# Designing a minibinder against an N-acetyltransferase

Target N-acetyltransferase: MASTEVTEDYDLHHKAGGRIGRAKIRLKITRVPEYNDWRFDGKVVVNGPTGNALGWIKGEVRTGKVCLVDDWVFPINLEGMGLATWLLDRLRDLIPEEVGVTPWLKGTLTPEDSKKSDRGFGKRRNDFWKRHLILDADPGAHYTPDSNGHDGSFLVPWRRNVFDPDKAGFTYRRV

Starting binder: SRRREFKEAMREIKEALKEIEDEELRELKEKAIRLIDRILASDDEDEINRLYSDLIQVLFDLDFDLRPYYYVIEKYFARR

Modelled complex:
């Protein structure tokens, strides 16, 4: 029942200088020895120029080198600050340290998430993955959004998704 | 109104926080409850924004699940 937990504090800095916000990321990875699996929990909080938000990504890493994304929740204004991309990259650094390999990412895109949200948490989820999965196109990789009450899915190599400070207009600085 | 719905969500979060019995979390829980009480007492939008900023940092530290309240919270802070 060993677990590794890392908390990272950040300031958000405008390119012209000055602090414009703050954020924290917490990453927890717990070994499940009975099945040679891991559970992970990645969370983020931000106080930033476009608002204040909490977000997270949770899942499992299976023996056989697949990382299953079980739960993905990122409010709209969190996406505008690139923290979901940053969190995903931090998980890509930490999970291989615990697991020994860089797994593929796999997920189910359920229509139930689309029904539960007025702004469509399912639509935000799908748009996030579509942006990231297009960058990682590879033979054998796929992405299918949920449609007409049927599950969607994805299976992709976990490639690095680099935060672009020029597009964002700011940088994260570790405190 | 959007503010009234937001404050109703804050009251629900306060009640959920009272269910936390872990003594190690008591100071964080009490801090979150104090921030909520100040939000509930305020009619100043800038003050509510600042208090909410502090509140979500404490809720992060408590590992609190804010998802049930996202719709109301996002609606309140949306500007058009």
């Amino acid at each position: 029942m060993a677990s590794t937990e890392v908390t990272e504090d950040y300031d958000l800095h405008h390119k012209a200088g000055g602090r414009i916000g703050r954020a924290k990321i917490r990453l927890k990875i717990t070994r499940v020895p009975e099945y040679n699996d891991w559970r992970f929990d990645g969370k983020v909080v931000v106080n930033g120029p476009t608002g204040n938000a909490l977000g997270w990504i949770k899942g499992e890493v299976r023996t056989g080198k697949v990382c299953l994304v079980d739960d993905w929740v990122f409010p709209i204004n969190l996406e505008g600050m690139g923290l979901a991309t940053w969190l995903l990259d931090r998980l890509r650094d930490l999970i291989p340290e615990e697991v020994g390999v860089t797994p593929w990412l796999k997920g189910t895109l359920t229509p139930e998430d689309s029904k539960k949200s007025d702004r469509g948490f399912g639509k935000r989820r799908n748009d996030f993955w579509k942006r990231h999965l297009i960058l990682d196109a590879d033979p054998g990789a796929h992405y299918t959004p949920d449609s007409n009450g049927h599950d969607g899915s994805f299976l992709v190599p976990w490639r690095r998704n680099v935060f672009d400070p020029d597009k964002a207009g700011f940088t994260y600085r570790r405190v | 109104s959007r503010r009234r719905e937001f404050k109703e969500a804050m009251r629900e979060i306060k009640e959920a926080l009272k269910e936390i019995e872990d003594e190690e979390l008591r100071e964080l829980k009490e801090k979150a409850i104090r921030l909520i009480d100040r939000i509930l007492a305020s009619d100043d939008e800038d003050e509510i924004n600042r208090l909410y900023s502090d509140l979500i940092q404490v809720l992060f530290d408590l590992d609190f699940d804010l998802r049930p309240y996202y719709y109301v919270i996002e609606k309140y802070f949306a500007r058009r």

All structures and binding outcomes here were computed, and none has been measured.

## The third and fourth helices

The first trial, L59I+E74N, was computed to bind less well than the starting design, which remained the incumbent. Binder residue 59 only grazed target Leu54 in either form. Binder Glu74 had packed against target Pro75, whereas the shorter Asn merely brushed Pro75, Ile76 and Asp118. That looser fit may have mattered, but the two changes were not separated.

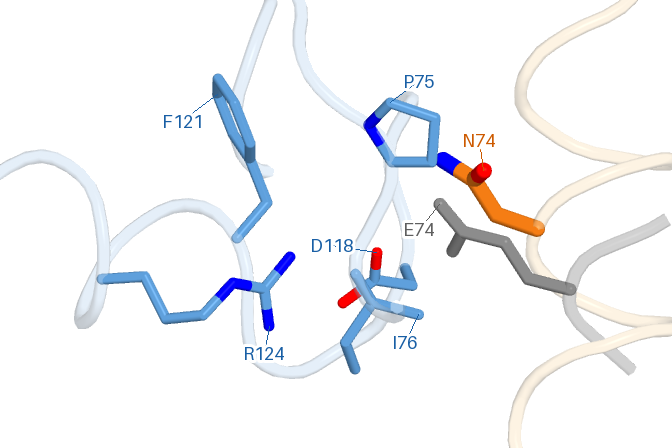
E74N near target Pro75, Ile76 and Asp118, with the old side chain gray, the new one orange and target residues blue. Here and below, any dashes link polar atoms that lie close in one sampled model; only those that persist from model to model count as bonds in the text.

Q57Y gave a probably better binder and became the incumbent. Gln57, on the binder's third helix, had lain against target Arg22, Val45 and Asn47, hydrogen-bonding to the last. Tyr gave up that bond but kept the packing, reached Lys24 and bonded to the backbone of Ala23. A broad ring plausibly covered these strands better. Binder Asp61 also gained a salt bridge to target Arg26.

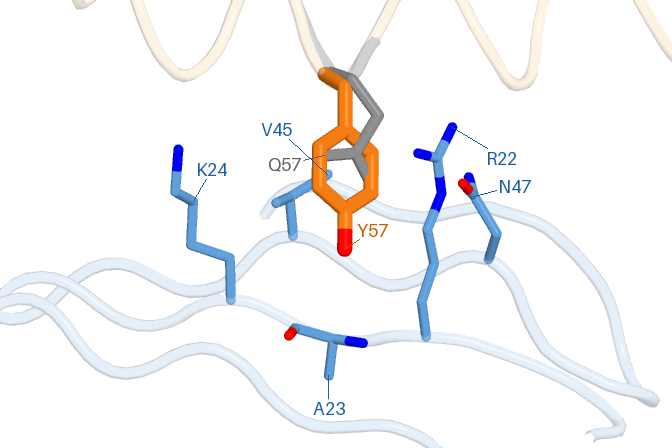
Q57Y with target Arg22, Ala23, Lys24, Val45 and Asn47.

Incorporating F60E+R67N was predicted to reduce affinity sharply, and the variant could not be placed reliably on the target. Binder Phe60 had rested across target Lys24 to Arg26, Lys43 to Val45, and Leu54. Binder Arg67 had lain on target Trp56 and Val73 and paired with Asp71. A large nonpolar surface and a positive charge went together, so neither could be blamed alone.

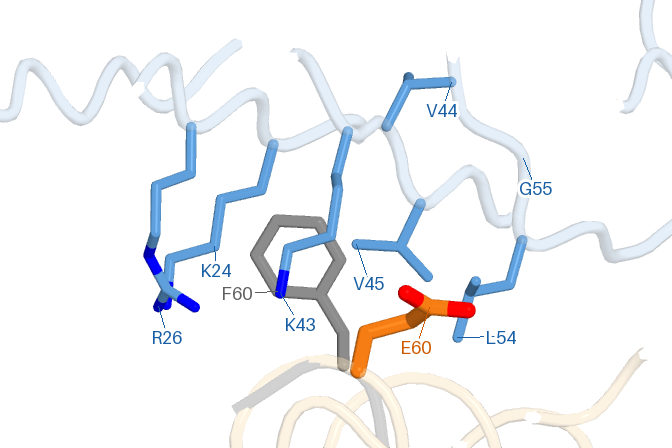
F60E laid onto the earlier design's pose, with target Lys24, Arg26, Lys43, Val45 and Leu54.

Relative to the incumbent, K75A weakened the modelled association. Neither Lys nor Ala at this position in the binder's fourth helix made a lasting contact with the target, so the contacts left the loss unexplained.

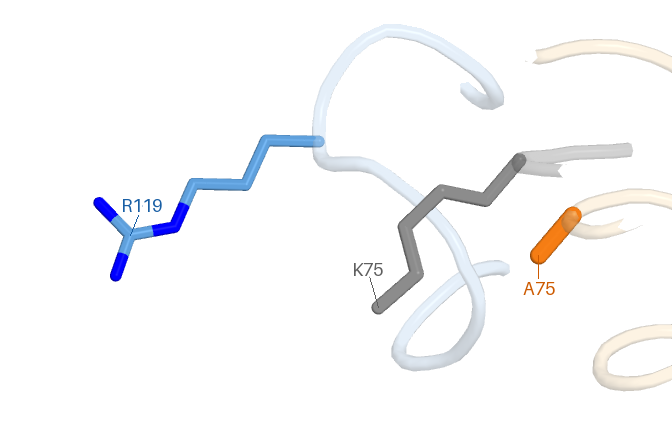
K75A with target Arg119.

## The target's strands and the loop around Pro75

F60V was computed to be strongly unfavorable for binding, and no dependable pose emerged. This trial isolated binder Phe60. Valine is also hydrophobic but much smaller, which suggested that the ring's reach across the target's strands mattered.

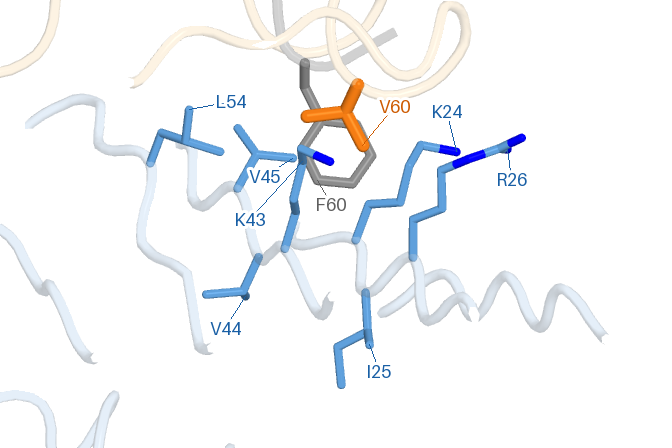
F60V with target Lys24, Arg26, Lys43, Val45 and Leu54.

R67L probably made a worse binder. Leu still packed against target Trp56 but lost Val73 and the salt bridge to Asp71. Nearby, binder Tyr70 moved its hydrogen bond from the backbone of target Leu54 to that of Phe74, against which it now also packed. Nonpolar contact apparently could not replace the charge pair.

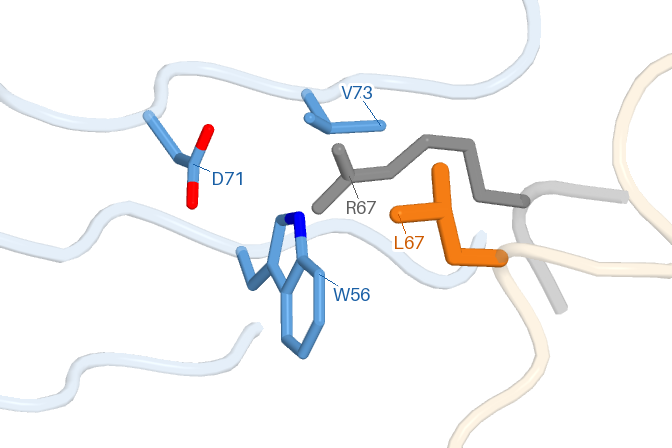
R67L with target Trp56, Asp71 and Val73.

Introducing F60D was predicted to cut affinity severely, again leaving the binder without a settled position. Target Lys24, Arg26 and Lys43 might seem to invite an acid, but binder Phe60 had been packed against them and against the valines alongside. A short carboxylate presumably could not supply that cover.

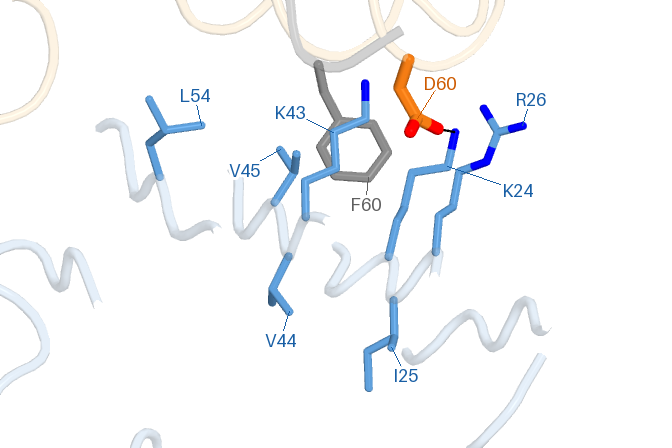
F60D with target Lys24, Arg26, Lys43, Val45 and Leu54.

Compared with the incumbent, E74Q weakened predicted binding. Binder Glu74 had sat near the like charge of target Asp118. Gln removed that repulsion, packed against Pro75 and Ile76, and hydrogen-bonded to the Ile76 backbone. These apparent gains did not account for the result.

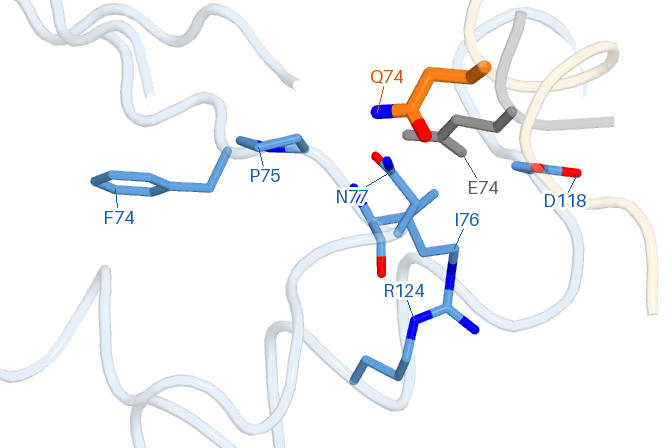
E74Q with target Pro75, Ile76, Asp118 and Arg124.

## The connecting loop and flanking helices

D65S came out unfavorable for computed binding. In the loop between the binder's third and fourth helices, Asp65 had only skimmed target Trp56, and Ser sat more closely against it. The lost negative charge may have outweighed that packing, though no salt bridge was seen to break.

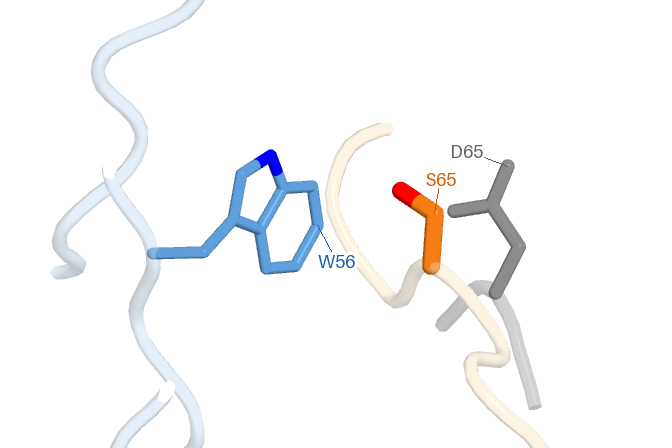
D65S with target Trp56.

S53G yielded a probably better binder and replaced the incumbent. This third-helix residue bonded to target Asn47 through its backbone, which Gly could still do. Binder Asn49 gained a backbone hydrogen bond to target Asn52, while the bridge from binder Asp61 to target Arg26 disappeared. Removing the side chain perhaps let the helix settle closer, despite glycine's usual cost to helix stability.

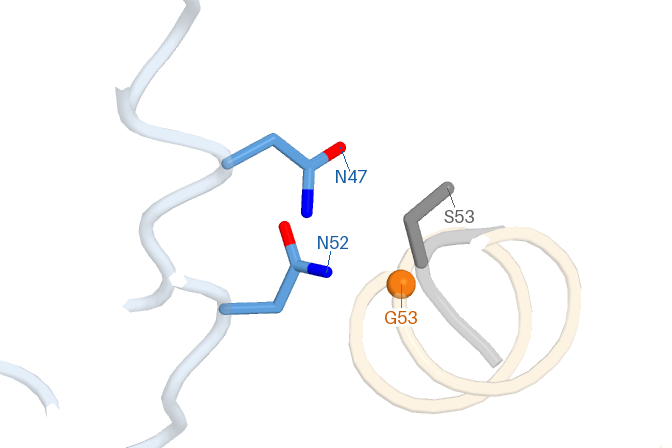
S53G with target Asn47 and Asn52.

Incorporating R67K was predicted to leave affinity about the same, so Arg stayed. Lys preserved the packing on target Trp56 and the salt bridge to Asp71. Arg's close approach to the like charge of target Lys58 went away, but so did the contact between binder Leu66 and target Leu54. Either long, positive side chain seemed to serve.

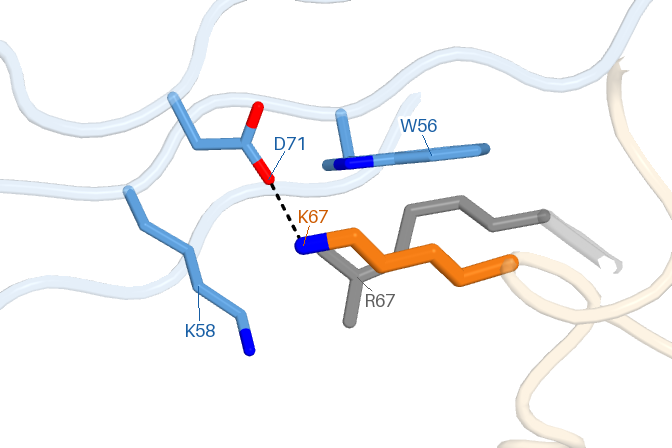
R67K with target Trp56, Lys58 and Asp71.

Against the incumbent, F64Y scarcely altered the modelled association and was not kept. Phe64, in the binder's loop, had just grazed target Lys43, and Tyr made no persistent contact. Binder Ile56 picked up target Leu54 while binder Tyr70 left target Trp56, shifts that may have offset each other.

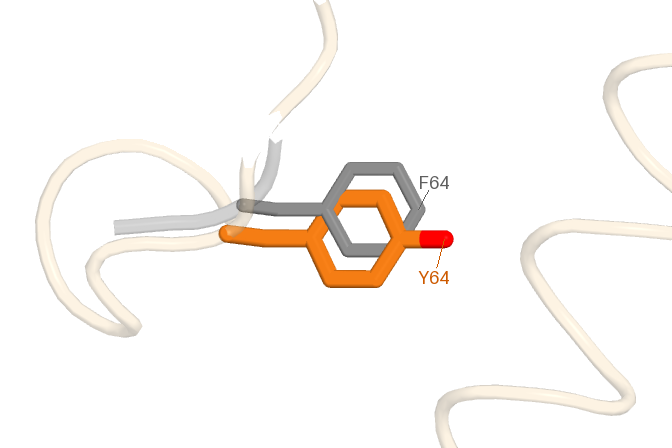
F64Y, with no target residue close enough to be drawn.

## The patches around target Val45 and Trp56

Y57F+D65E was computed to favor binding and became the incumbent. Binder Phe57 gave up the tyrosine's hydrogen bonds to the backbone of target Arg22 and Ala23, but kept its packing and added Val46. In the binder's loop, the longer Glu65 formed a salt bridge with target Lys58, and Asp63 gained one with target Lys28. Both changes looked useful, but neither was tried alone.

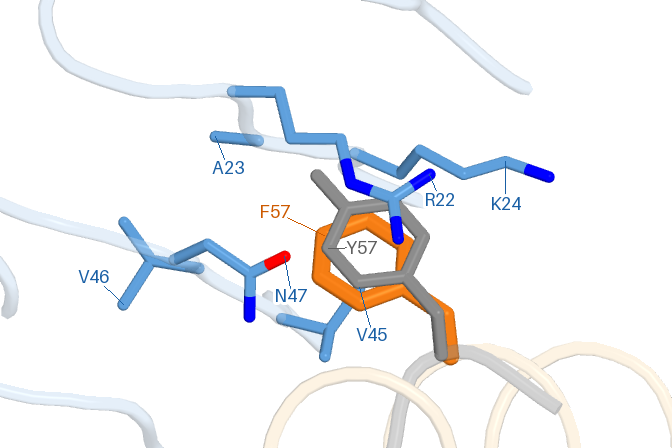
Y57F with target Arg22, Ala23, Lys24, Val45, Val46 and Asn47.

F57M produced what was probably a much worse binder. Met still lay against target Arg22, Lys24, Val45 and Asn47 but missed Ala23 and Val46. Together with the earlier gain from Gln to Tyr, this suggested that the patch preferred a flat, rigid ring to a flexible chain.

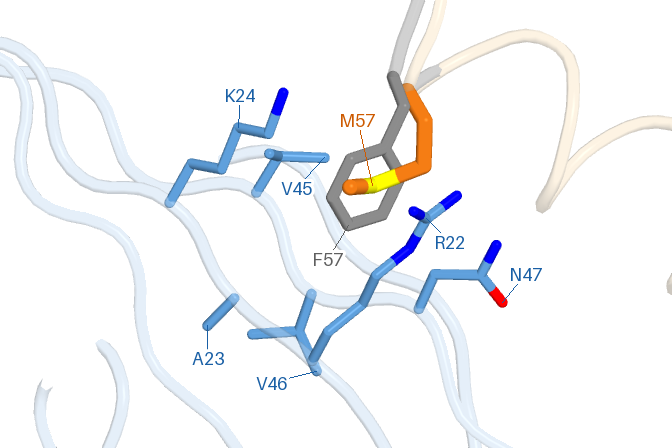
F57M with target Arg22, Ala23, Lys24, Val45, Val46 and Asn47.

Incorporating F57L+E74P was predicted to lower affinity greatly, and no convincing complex resulted. Leu removed the binder's ring from the Val45 patch. Pro replaced a Glu74 that by then packed against target Pro75 and Ile76, bonded to the Ile76 backbone and paired with Arg124. Proline also tends to disrupt helices, so either change could have been responsible.

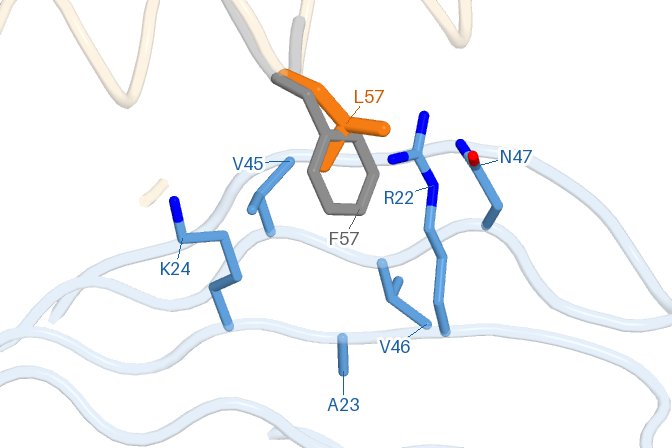
F57L laid onto the earlier design's pose, with target Arg22, Ala23, Lys24, Val45, Val46 and Asn47.

Relative to the incumbent, R67Y+A78V weakened the predicted association. Binder Tyr67 kept target Trp56 but lost the bridge to Asp71, while binder Val78 packed against target Ile76 and Arg119, where Ala had only brushed Ile76. Elsewhere, binder Glu65 gained a bridge to target Lys43, but binder Phe60 and Asp63 lost target Leu54 and Lys28, respectively. The missing charge at position 67 echoed R67L, although this trial did not isolate it.

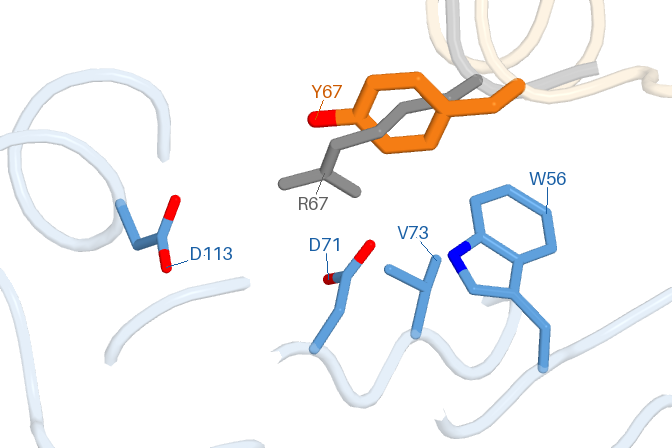
R67Y with target Trp56, Asp71, Val73 and Asp113.

## What the target wants

The best design carried S53G+Q57F+D65E. It was predicted to bind far better than the start, with a confidently modelled interface.

Final binder: SRRREFKEAMREIKEALKEIEDEELRELKEKAIRLIDRILASDDEDEINRLYGDLIFVLFDLDFELRPYYYVIEKYFARR

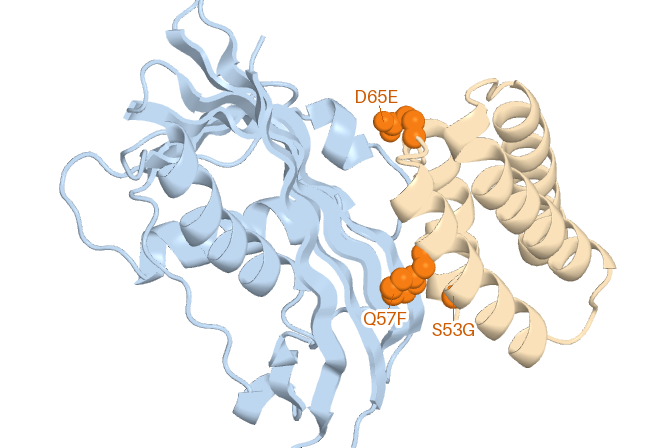
The whole final complex, with the target pale blue, the binder pale orange and side chains that differ from the start as orange spheres.

The predictions favored aromatic rings at binder positions 57 and 60, spread over the target strands around Lys24 and Val45. Beside them, Gly was preferred to Ser at binder position 53, facing target Asn47. Binder Ile56 and Tyr70 added packing on target Val45 and Pro75, respectively, but were never varied.

Around this core, the models favored complementary charges. Binder position 67 suited Arg or Lys, long enough to lie on target Trp56 and pair with Asp71. The binder's acidic Asp54, Asp61, Asp63 and Glu65 met the target's basic strand residues, though only position 65 was varied. Glu was best retained at binder position 74, near target Pro75 and Arg124.

The predictions argued most strongly against small or acidic residues at binder position 60 and against trading the ring at 57 for an aliphatic chain. They also discouraged neutral residues at 67 and 74, Ser at 65, and trimming Lys75 to Ala, even though that lysine held no steady contact with the target.